User: A tyrosine on one helix stands out in this site on a KTSC domain-containing protein. How does the starting nanobody meet it?

Target: MPLASTPASLSAAQARAESIGYLALAYTGKRLLLQIRHSATGHYIGTADDDGPVSRESVEYFRSHQAANHALTTGRWQQRLEP

Starting nanobody: QVQLVESGGGLVQPGGSLRLSCVASGFTSREFSYLIMGWFRQAPGKEREGLSRISNLVGPSTSYSDSVKGRFTISRDNAKNTVYLQMNSLKPEDTAVYYCARGKSLRLSPEDYDYWGQGTQVTVSS

The predicted pose of the binder on its target:
């Protein structure tokens, strides 16, 4: 649920077009750029701030940074909470 | 409209257990599943203290304050829009009003939480 004082009502498609994290915006109110992150499970498309990771935006985990980056730049990844 | 309602408080002997529930209305179960949810408590004359939070924004994760780690467990049932706090090995020091809240960060700082329940009293007394 977005904060009342932010334009956090962007659709998932609009957030993707602006290269920002849809879940990060909707649930923390932060407009954070999509970037490649990694965890023990694998690489993912996500967001972070000064305190660390904020959101995982992709459904997929990728086996390498290169694979995740390729998915990000080609748009061939699925947004978590897709209709 | 968003509303958080705590329940499950009461009187319990030291060493006992209680399970608190917090029902969140105003969200679909999918929206609820991505909420950062936390439990806090406030004893008379003390500041509100963060106890635990649960999140799924990166993936399933939980955090606990040192004062409750190992004794309390946070969990969530997304189908019921409910977050729980299982409290074991209760001590008189755990006596407080317990609140659930929706967070805007993964920290246990009250200033990062923007919706609050009305609270449920927990009293641990022999």
């Amino acid at each position: 649920m977005p904060l009342a004082s932010t334009p956090a009502s962007l659709s998932a498609a609009q957030a993707r077009a602006e290269s920002i994290g849809y879940l990060a915006l909707a649930y923390t109110g932060k407009r954070l750029l999509l970037q490649i992150r990694h965890s023990a499970t694998g690489h993912y498309i996500g967001t972070a701030d000064d305190d660390g990771p904020v959101s995982r935006e992709s459904v997929e985990y990728f086996r390498s940074h290169q694979a995740a980056n390729h998915a990000l730049t080609t748009g061939r990844w699925q947004q978590r909470l897709e209709p | 409209q968003v509303q958080l309602v705590e329940s499950g408080g009461g009187l319990v002997q030291p060493g006992g257990s209680l399970r608190l529930s917090c029902v969140a209305s105003g969200f679909t179960s999918r929206e609820f599943s991505y909420l950062i949810m936390g439990w806090f408590r406030q004893a008379p004359g003390k500041e509100r203290e963060g106890l635990s939070r649960i999140s799924n924004l990166v993936g399933p994760s939980t955090s606990y304050s040192d004062s409750v780690k190992g004794r309390f467990t946070i969990s969530r049932d997304n189908a019921k829009n409910t977050v729980y706090l299982q409290m074991n090995s209760l001590k008189p020091e755990d006596t407080a009003v317990y609140y659930c809240a929706r967070g805007k960060s993964l920290r246990l700082s009250p200033e990062d939480y923007d919706y609050w329940g009305q609270g449920t009293q927990v009293t641990v007394s022999s």

Model: There are no binding data here; every structure and effect comes from a model's predictions. Numbering runs sequentially along each chain, without an antibody scheme. That tyrosine, target Tyr27, contacts the binder's Tyr34 and Leu35 in CDR1 and Leu57 in CDR2, while binder Val58 lies along a target strand. Every change is made to the template, meaning the best binder so far.

User: What do tyrosine in place of Glu31, valine in place of Tyr34, lysine in place of Gly103 and methionine in place of Asp114 do to binding?

Model: They greatly weaken predicted binding. Tyr34 rests against target Leu23, Tyr27, Arg80 and Leu81, a span probably beyond valine's reach. The variant has no reliable placement, and the other changes may contribute.

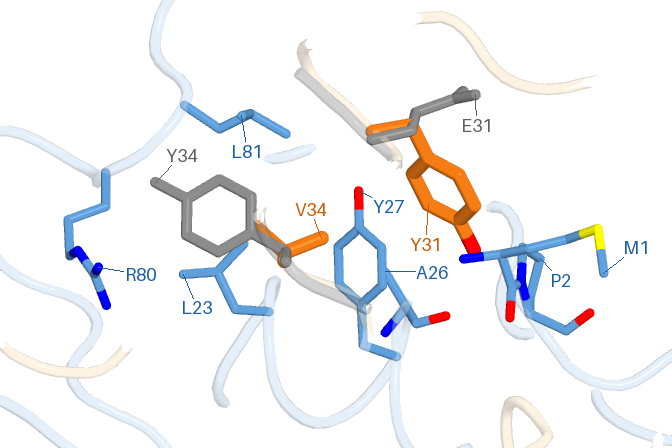
Valine in place of Tyr34 and tyrosine in place of Glu31, overlaid on the template's pose, with old side chains gray, new ones orange and target residues, including Leu23, Tyr27 and Leu81, blue. Each close-up shows one of several predicted models, with close polar atoms joined by dashes; the discussion ignores those that don't recur across predictions.

User: Tighter or looser with alanine in place of Phe27, leucine in place of Ile36, glycine in place of Arg102 and proline in place of Tyr115?

Model: Much looser, by prediction. Only Tyr115 has a substantial contact, with target Met1, yet the variant finds no dependable fit. Glycine and proline may disturb the base of CDR3.

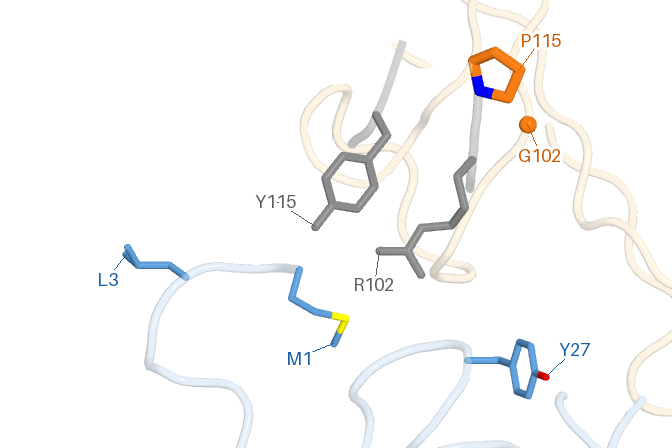
Glycine in place of Arg102 and proline in place of Tyr115, with target Met1 and Leu3.

User: Is the variant with tyrosine in place of Arg30, tyrosine in place of Leu57 and methionine in place of Gly103 a stronger binder than the template?

Model: No, it is modelled as far weaker. Leu57 nestles against target Leu23, Tyr27 and Ser55, and its backbone hydrogen-bonds to target Arg56 and Arg80. A bulky ring might crowd that arrangement, though the new contacts are uncertain.

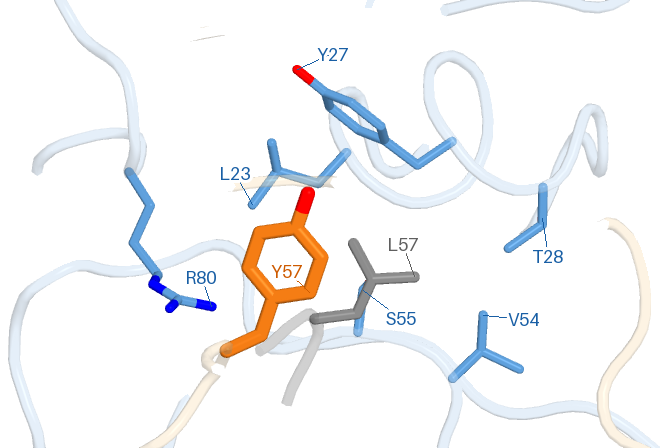
Tyrosine in place of Leu57, overlaid on the template's pose, with target Leu23, Tyr27 and Arg80.

User: Do histidine in place of Phe27, glutamate in place of Arg30, lysine in place of Arg102 and asparagine in place of Asp114 enhance binding?

Model: No, they sharply reduce computed binding. Arg30 leans on target Leu81, while the others have little or no contact. That does not explain so large a loss.

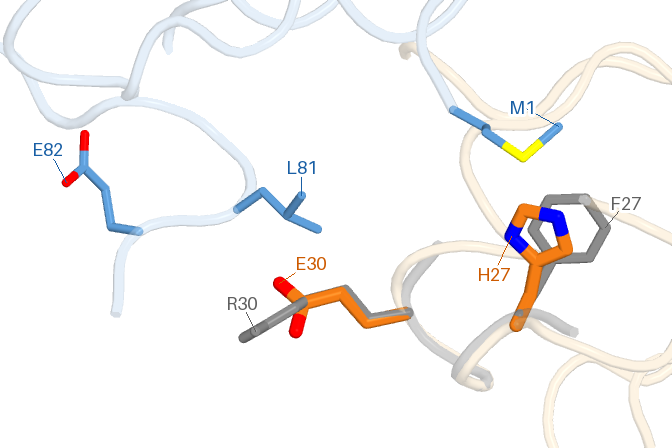
Glutamate in place of Arg30 and histidine in place of Phe27, overlaid on the template's pose, with target Leu81 and Glu82.

User: Would you expect methionine in place of Phe27, arginine in place of Tyr34 and lysine in place of Asp114 to help the binder engage?

Model: No, they are expected to hinder it badly. Arginine trades the ring at 34 for a positive charge near target Leu23 and Arg80, a plausible mismatch with both, and no credible complex emerges.

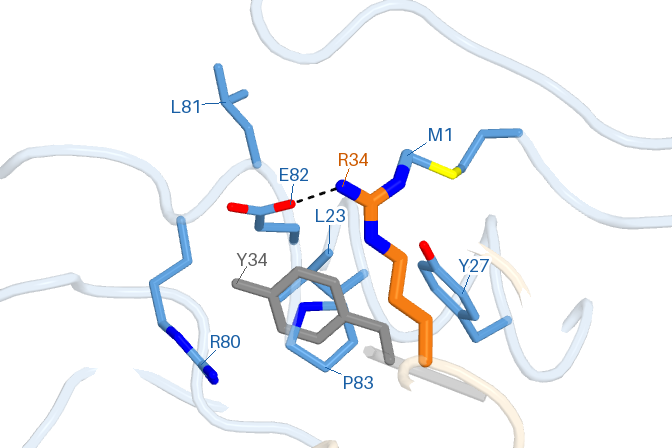
Arginine in place of Tyr34, with target Leu23, Tyr27 and Arg80.

User: What happens to binding with tyrosine in place of Lys104, tyrosine in place of Asp112 and serine in place of Asp114?

Model: It is predicted to weaken greatly. In CDR3, Lys104 only grazes target Tyr27 and Thr28, Asp114 brushes target Leu3, and Asp112 has no lasting partner. Such light contacts leave the cause open.

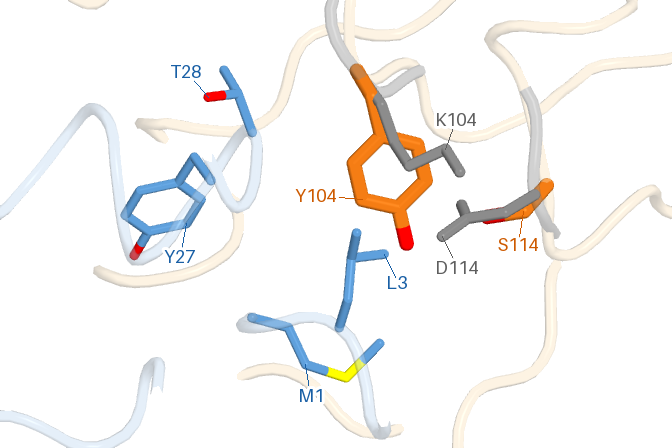
Tyrosine in place of Lys104 and serine in place of Asp114, overlaid on the template's pose, with target Leu3, Tyr27 and Thr28.

User: Tighter or looser with serine in place of Arg30, tyrosine in place of Lys104 and serine in place of Asp114?

Model: Far looser in the model. Serine shortens the side chain beside target Leu81. The two CDR3 changes recur from the previous variant, which casts suspicion on them without separating their effects.

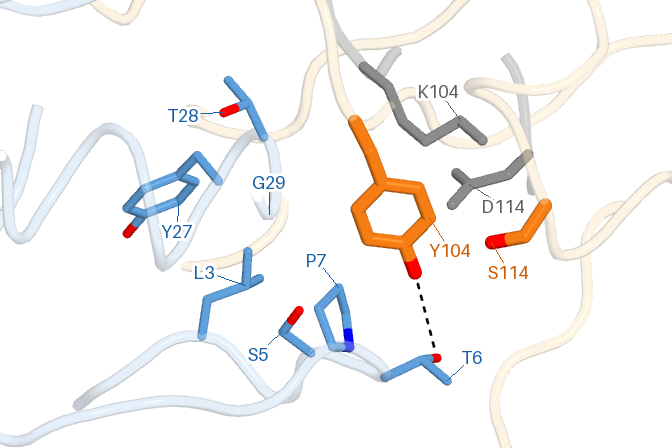
Tyrosine in place of Lys104 and serine in place of Asp114, with target Leu3, Tyr27 and Thr28.

User: Is the binder stronger with arginine in place of Pro60, tyrosine in place of Lys104 and lysine in place of Arg107?

Model: No, it is predicted to be much weaker. Pro60 makes no regular contact, and Arg107 just reaches target Asp51. Lysine keeps that positive charge, so charge alone at 107 does not secure this combination.

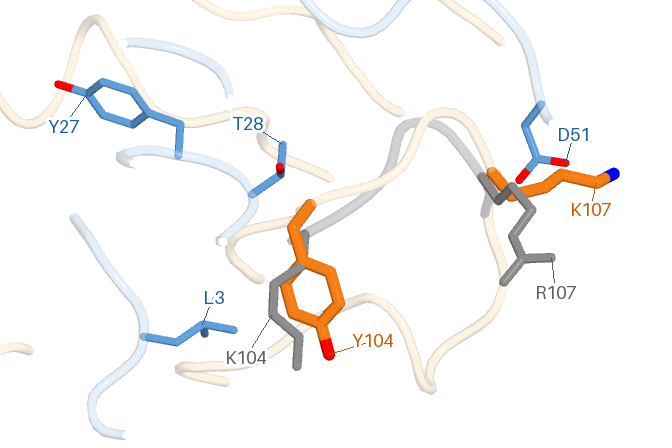
Tyrosine in place of Lys104 and lysine in place of Arg107, overlaid on the template's pose, with target Thr28 and Asp51.

User: Does the variant with serine in place of Arg30, tyrosine in place of Arg107 and serine in place of Asp114 enhance binding?

Model: No, modelled binding drops steeply. Tyrosine removes a positive charge near the acidic target Asp51, which could matter, but the original contact is faint and the variant's position unresolved.

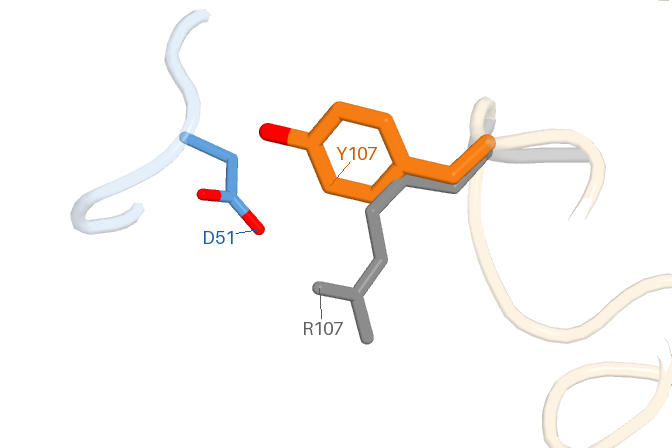
Tyrosine in place of Arg107, overlaid on the template's pose, with target Asp51.

User: Would serine in place of binder Thr28, valine in place of Arg30, phenylalanine in place of Val58 and lysine in place of Arg107 help engagement?

Model: No, they are expected to hinder it severely. Val58 lies against target Pro53, Val54 and Ser55, with a backbone hydrogen bond to target Arg56. Phenylalanine may be too large to sit so close to the strand.

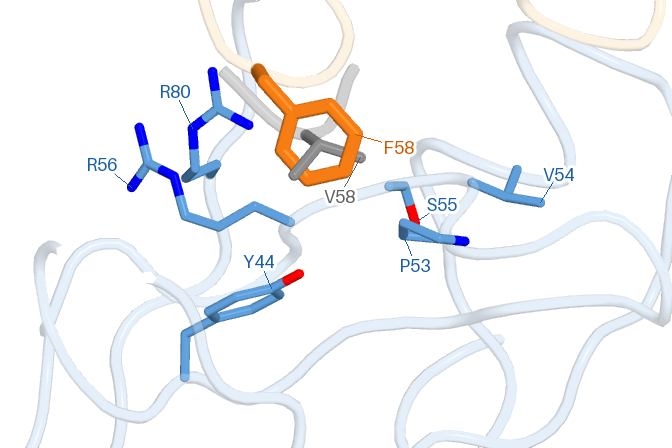
Phenylalanine in place of Val58, with target Pro53, Val54 and Ser55.

User: What do serine in place of Arg30, tyrosine in place of Lys104 and aspartate in place of Ser109 do to binding?

Model: They weaken computed binding drastically. Ser109 has no consistent contact to lose. Every variant with Tyr104 so far fares badly, so a rigid ring may fit poorly beside target Tyr27 and Thr28, although it never appears alone.

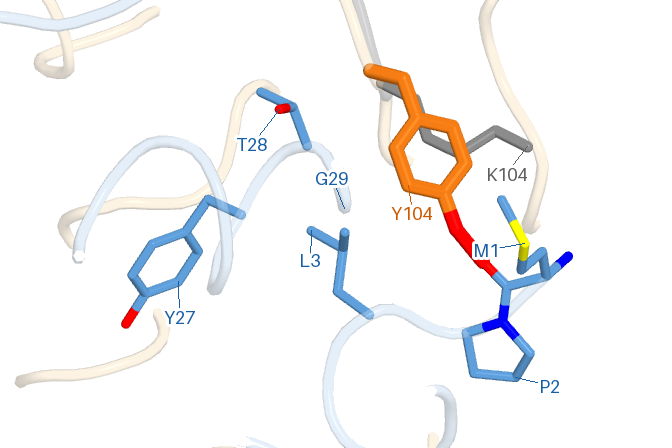
Tyrosine in place of Lys104, with target Tyr27 and Thr28.

User: Tighter or looser with serine in place of Arg30, isoleucine in place of Val58, lysine in place of Arg102 and methionine in place of Tyr115?

Model: Tighter, by prediction, and all four changes enter the template. Ile58 keeps valine's contacts with target Pro53, Val54, Ser55 and Arg56, and its extra carbon may fill that space better. Ser30 only skims target Leu81 and Pro83, while Lys102 and Met115 let go of target Leu3 and Met1. No single change can take the credit.

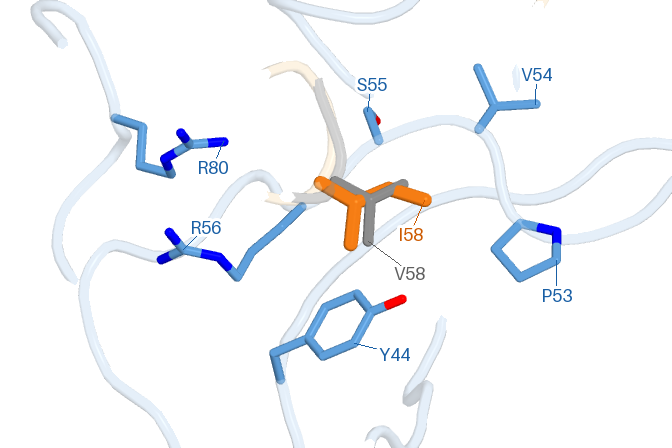
Isoleucine in place of Val58, with target Pro53, Val54 and Ser55.

User: Is the variant with tyrosine in place of Phe27, proline in place of Tyr34 and isoleucine in place of Leu57 stronger than this template?

Model: No, it is modelled as weaker, and it docks differently. Tyr34 in the template contacts target Leu23, Tyr27 and Leu81 through Pro83, and hydrogen-bonds to the Glu82 backbone there; proline keeps none of this. Ile57 loses leucine's helix contacts and backbone hydrogen bonds, merely brushing target Arg80 and Pro83.

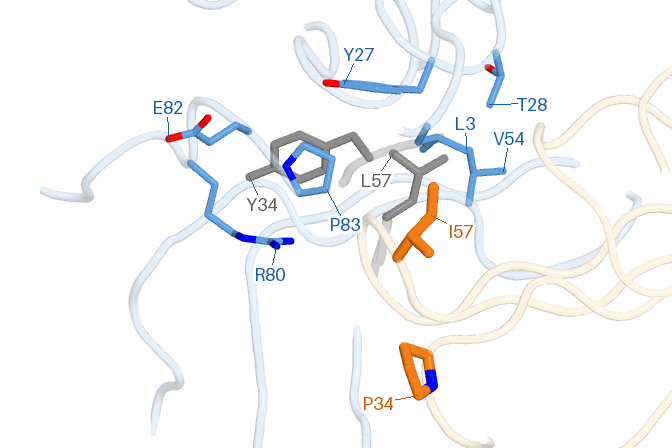
Isoleucine in place of Leu57 and proline in place of Tyr34, with target Tyr27, Arg80 and Pro83.

User: Do leucine in place of Glu31, phenylalanine in place of Tyr34, isoleucine in place of Leu35 and valine in place of Leu57 enhance binding?

Model: No, they greatly reduce predicted binding, leaving no trustworthy arrangement. Phenylalanine lacks the hydroxyl to bond with the backbone of target Glu82. Isoleucine and valine branch nearer the backbone than leucine and may meet target Tyr27 less well.

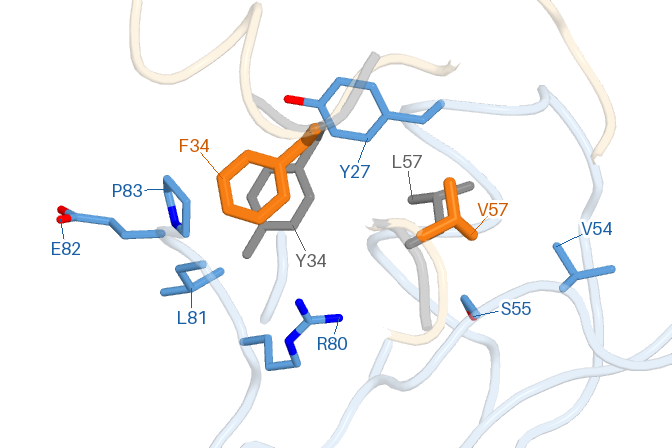
Phenylalanine in place of Tyr34 and valine in place of Leu57, overlaid on the template's pose, with target Tyr27 and Glu82.

User: Would you expect arginine in place of Tyr34, phenylalanine in place of Leu57, aspartate in place of Ile58 and glutamine in place of Lys104 to help?

Model: No, modelled engagement suffers heavily. Charges arrive where the template covers target Leu23 and Pro53, and burying unpaired charges is usually costly. The changes at 57 and at 104, which now rests on target Thr28, could add to the loss.

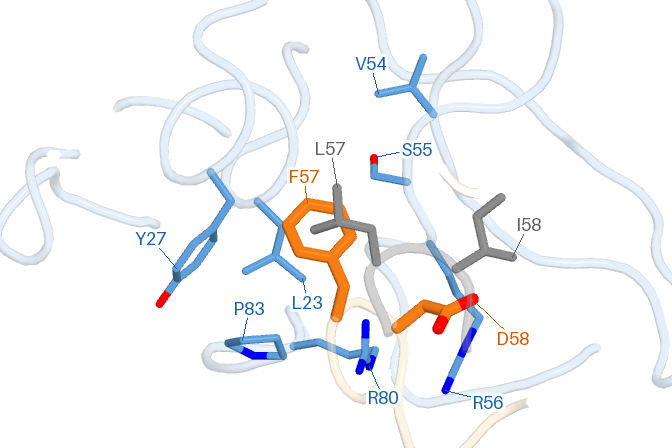
Phenylalanine in place of Leu57 and aspartate in place of Ile58, with target Leu23, Tyr27 and Val54.

User: What do histidine in place of Glu31, tryptophan in place of Tyr34 and aspartate in place of Asn56 do to binding?

Model: They strengthen predicted binding, and all three join the template. Where Glu31 hardly reaches target Tyr27, His31 lies against it and forms a hydrogen bond. Trp34 keeps tyrosine's partners, adds target Arg80, and bonds to the target backbone at Leu81 instead of Glu82. Asp56 retains the backbone hydrogen bond to target Arg80, whose charge it may complement, and adds contact with target Pro83. Any of these could contribute.

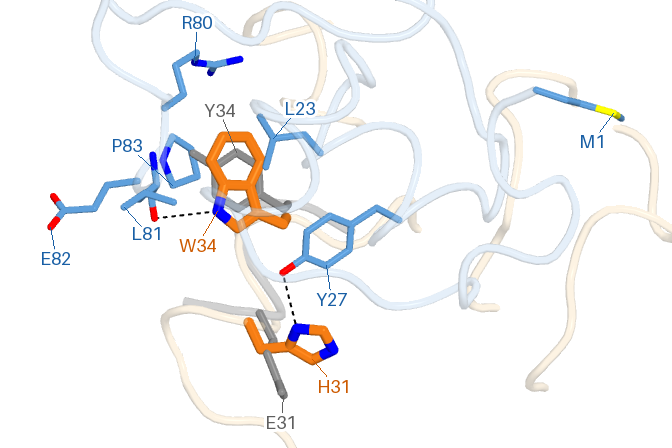
Tryptophan in place of Tyr34 and histidine in place of Glu31, with target Tyr27, Arg80 and Leu81.

User: Tighter or looser with leucine in place of Ser33, phenylalanine in place of Leu57, leucine in place of Ile58 and valine in place of Gly103?

Model: Much looser, as computed, with no settled orientation. Ser33 abuts target Pro83, Leu57 and Gly103 adjoin target Tyr27, and all three grow, so crowding is plausible. Leucine at 58 also presents a different shape to the target strand.

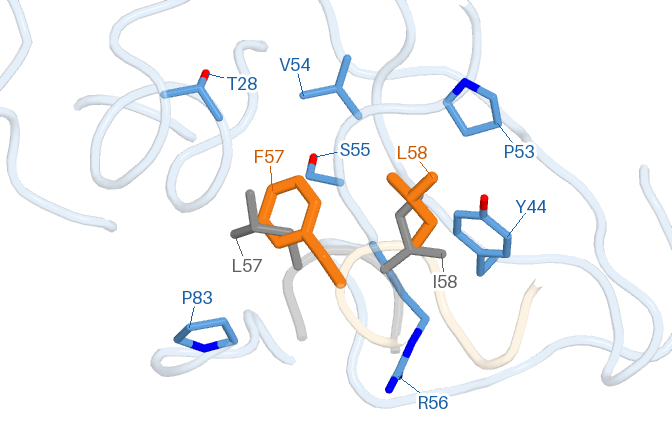
Phenylalanine in place of Leu57 and leucine in place of Ile58, with target Pro53, Val54 and Ser55.

User: Is the binder stronger with tyrosine in place of Trp34, asparagine in place of Asp56 and tyrosine in place of Arg107?

Model: No, it is predicted to be far weaker. Arg107 in the template forms a salt bridge with target Asp51, which tyrosine cannot replace. Tyr34 and Asn56 serve in earlier templates, so suspicion falls on 107, though weaker contact around target Arg80 and Pro83 may matter too.

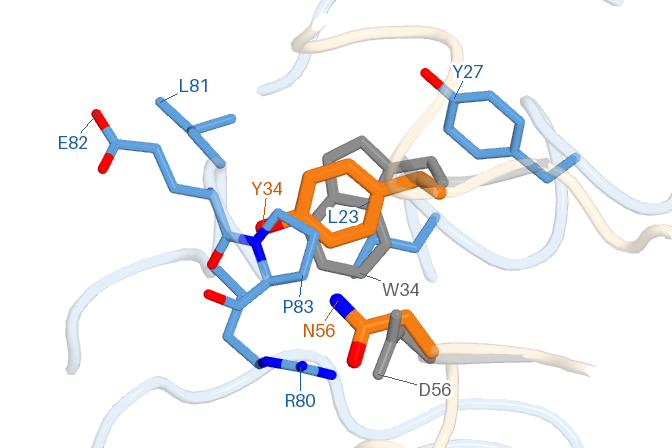
Tyrosine in place of Trp34 and asparagine in place of Asp56, overlaid on the template's pose, with target Tyr27, Arg80 and Pro83.

User: Which design is best overall?

Model: The one carrying Ser30, His31, Trp34, Asp56, Ile58, Lys102 and Met115. It is predicted to bind far better than the starting nanobody, with a confidently modelled interface.

Final nanobody: QVQLVESGGGLVQPGGSLRLSCVASGFTSSHFSWLIMGWFRQAPGKEREGLSRISDLIGPSTSYSDSVKGRFTISRDNAKNTVYLQMNSLKPEDTAVYYCAKGKSLRLSPEDYDMWGQGTQVTVSS

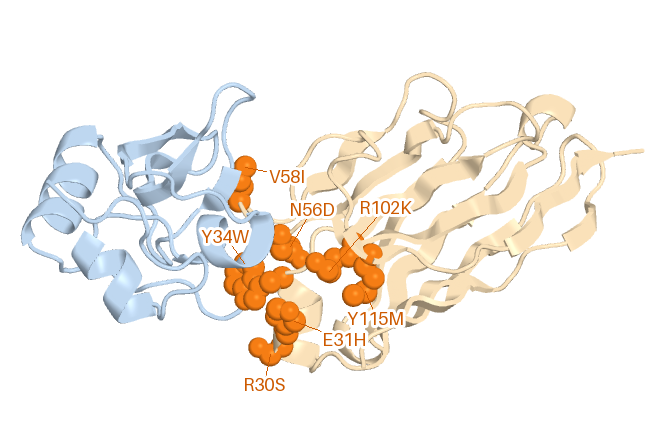
The whole final complex, with the target pale blue, the binder pale orange and side chains that differ from the start as orange spheres.

User: What does this target want from a binder?

Model: The predictions favor a hydrogen-bonding aromatic at binder position 34, tryptophan in the best design, bridging target Leu23 and Tyr27 to the target's tail, Arg80 through Pro83. They favor leucine at 57 against the helix and isoleucine or valine at 58 along the strand, both with backbones bonded to target Arg56. Around this core, binder His31 meets target Tyr27, binder Ser33 and Asp56 meet target Pro83, binder Lys104 meets target Thr28, and binder Arg107 pairs with target Asp51.

They disfavor small or charged residues at 34, rings at 57 or 58, valine or isoleucine at 57, and tyrosine at 104 or 107. Because every variant combines changes, each preference remains an inference.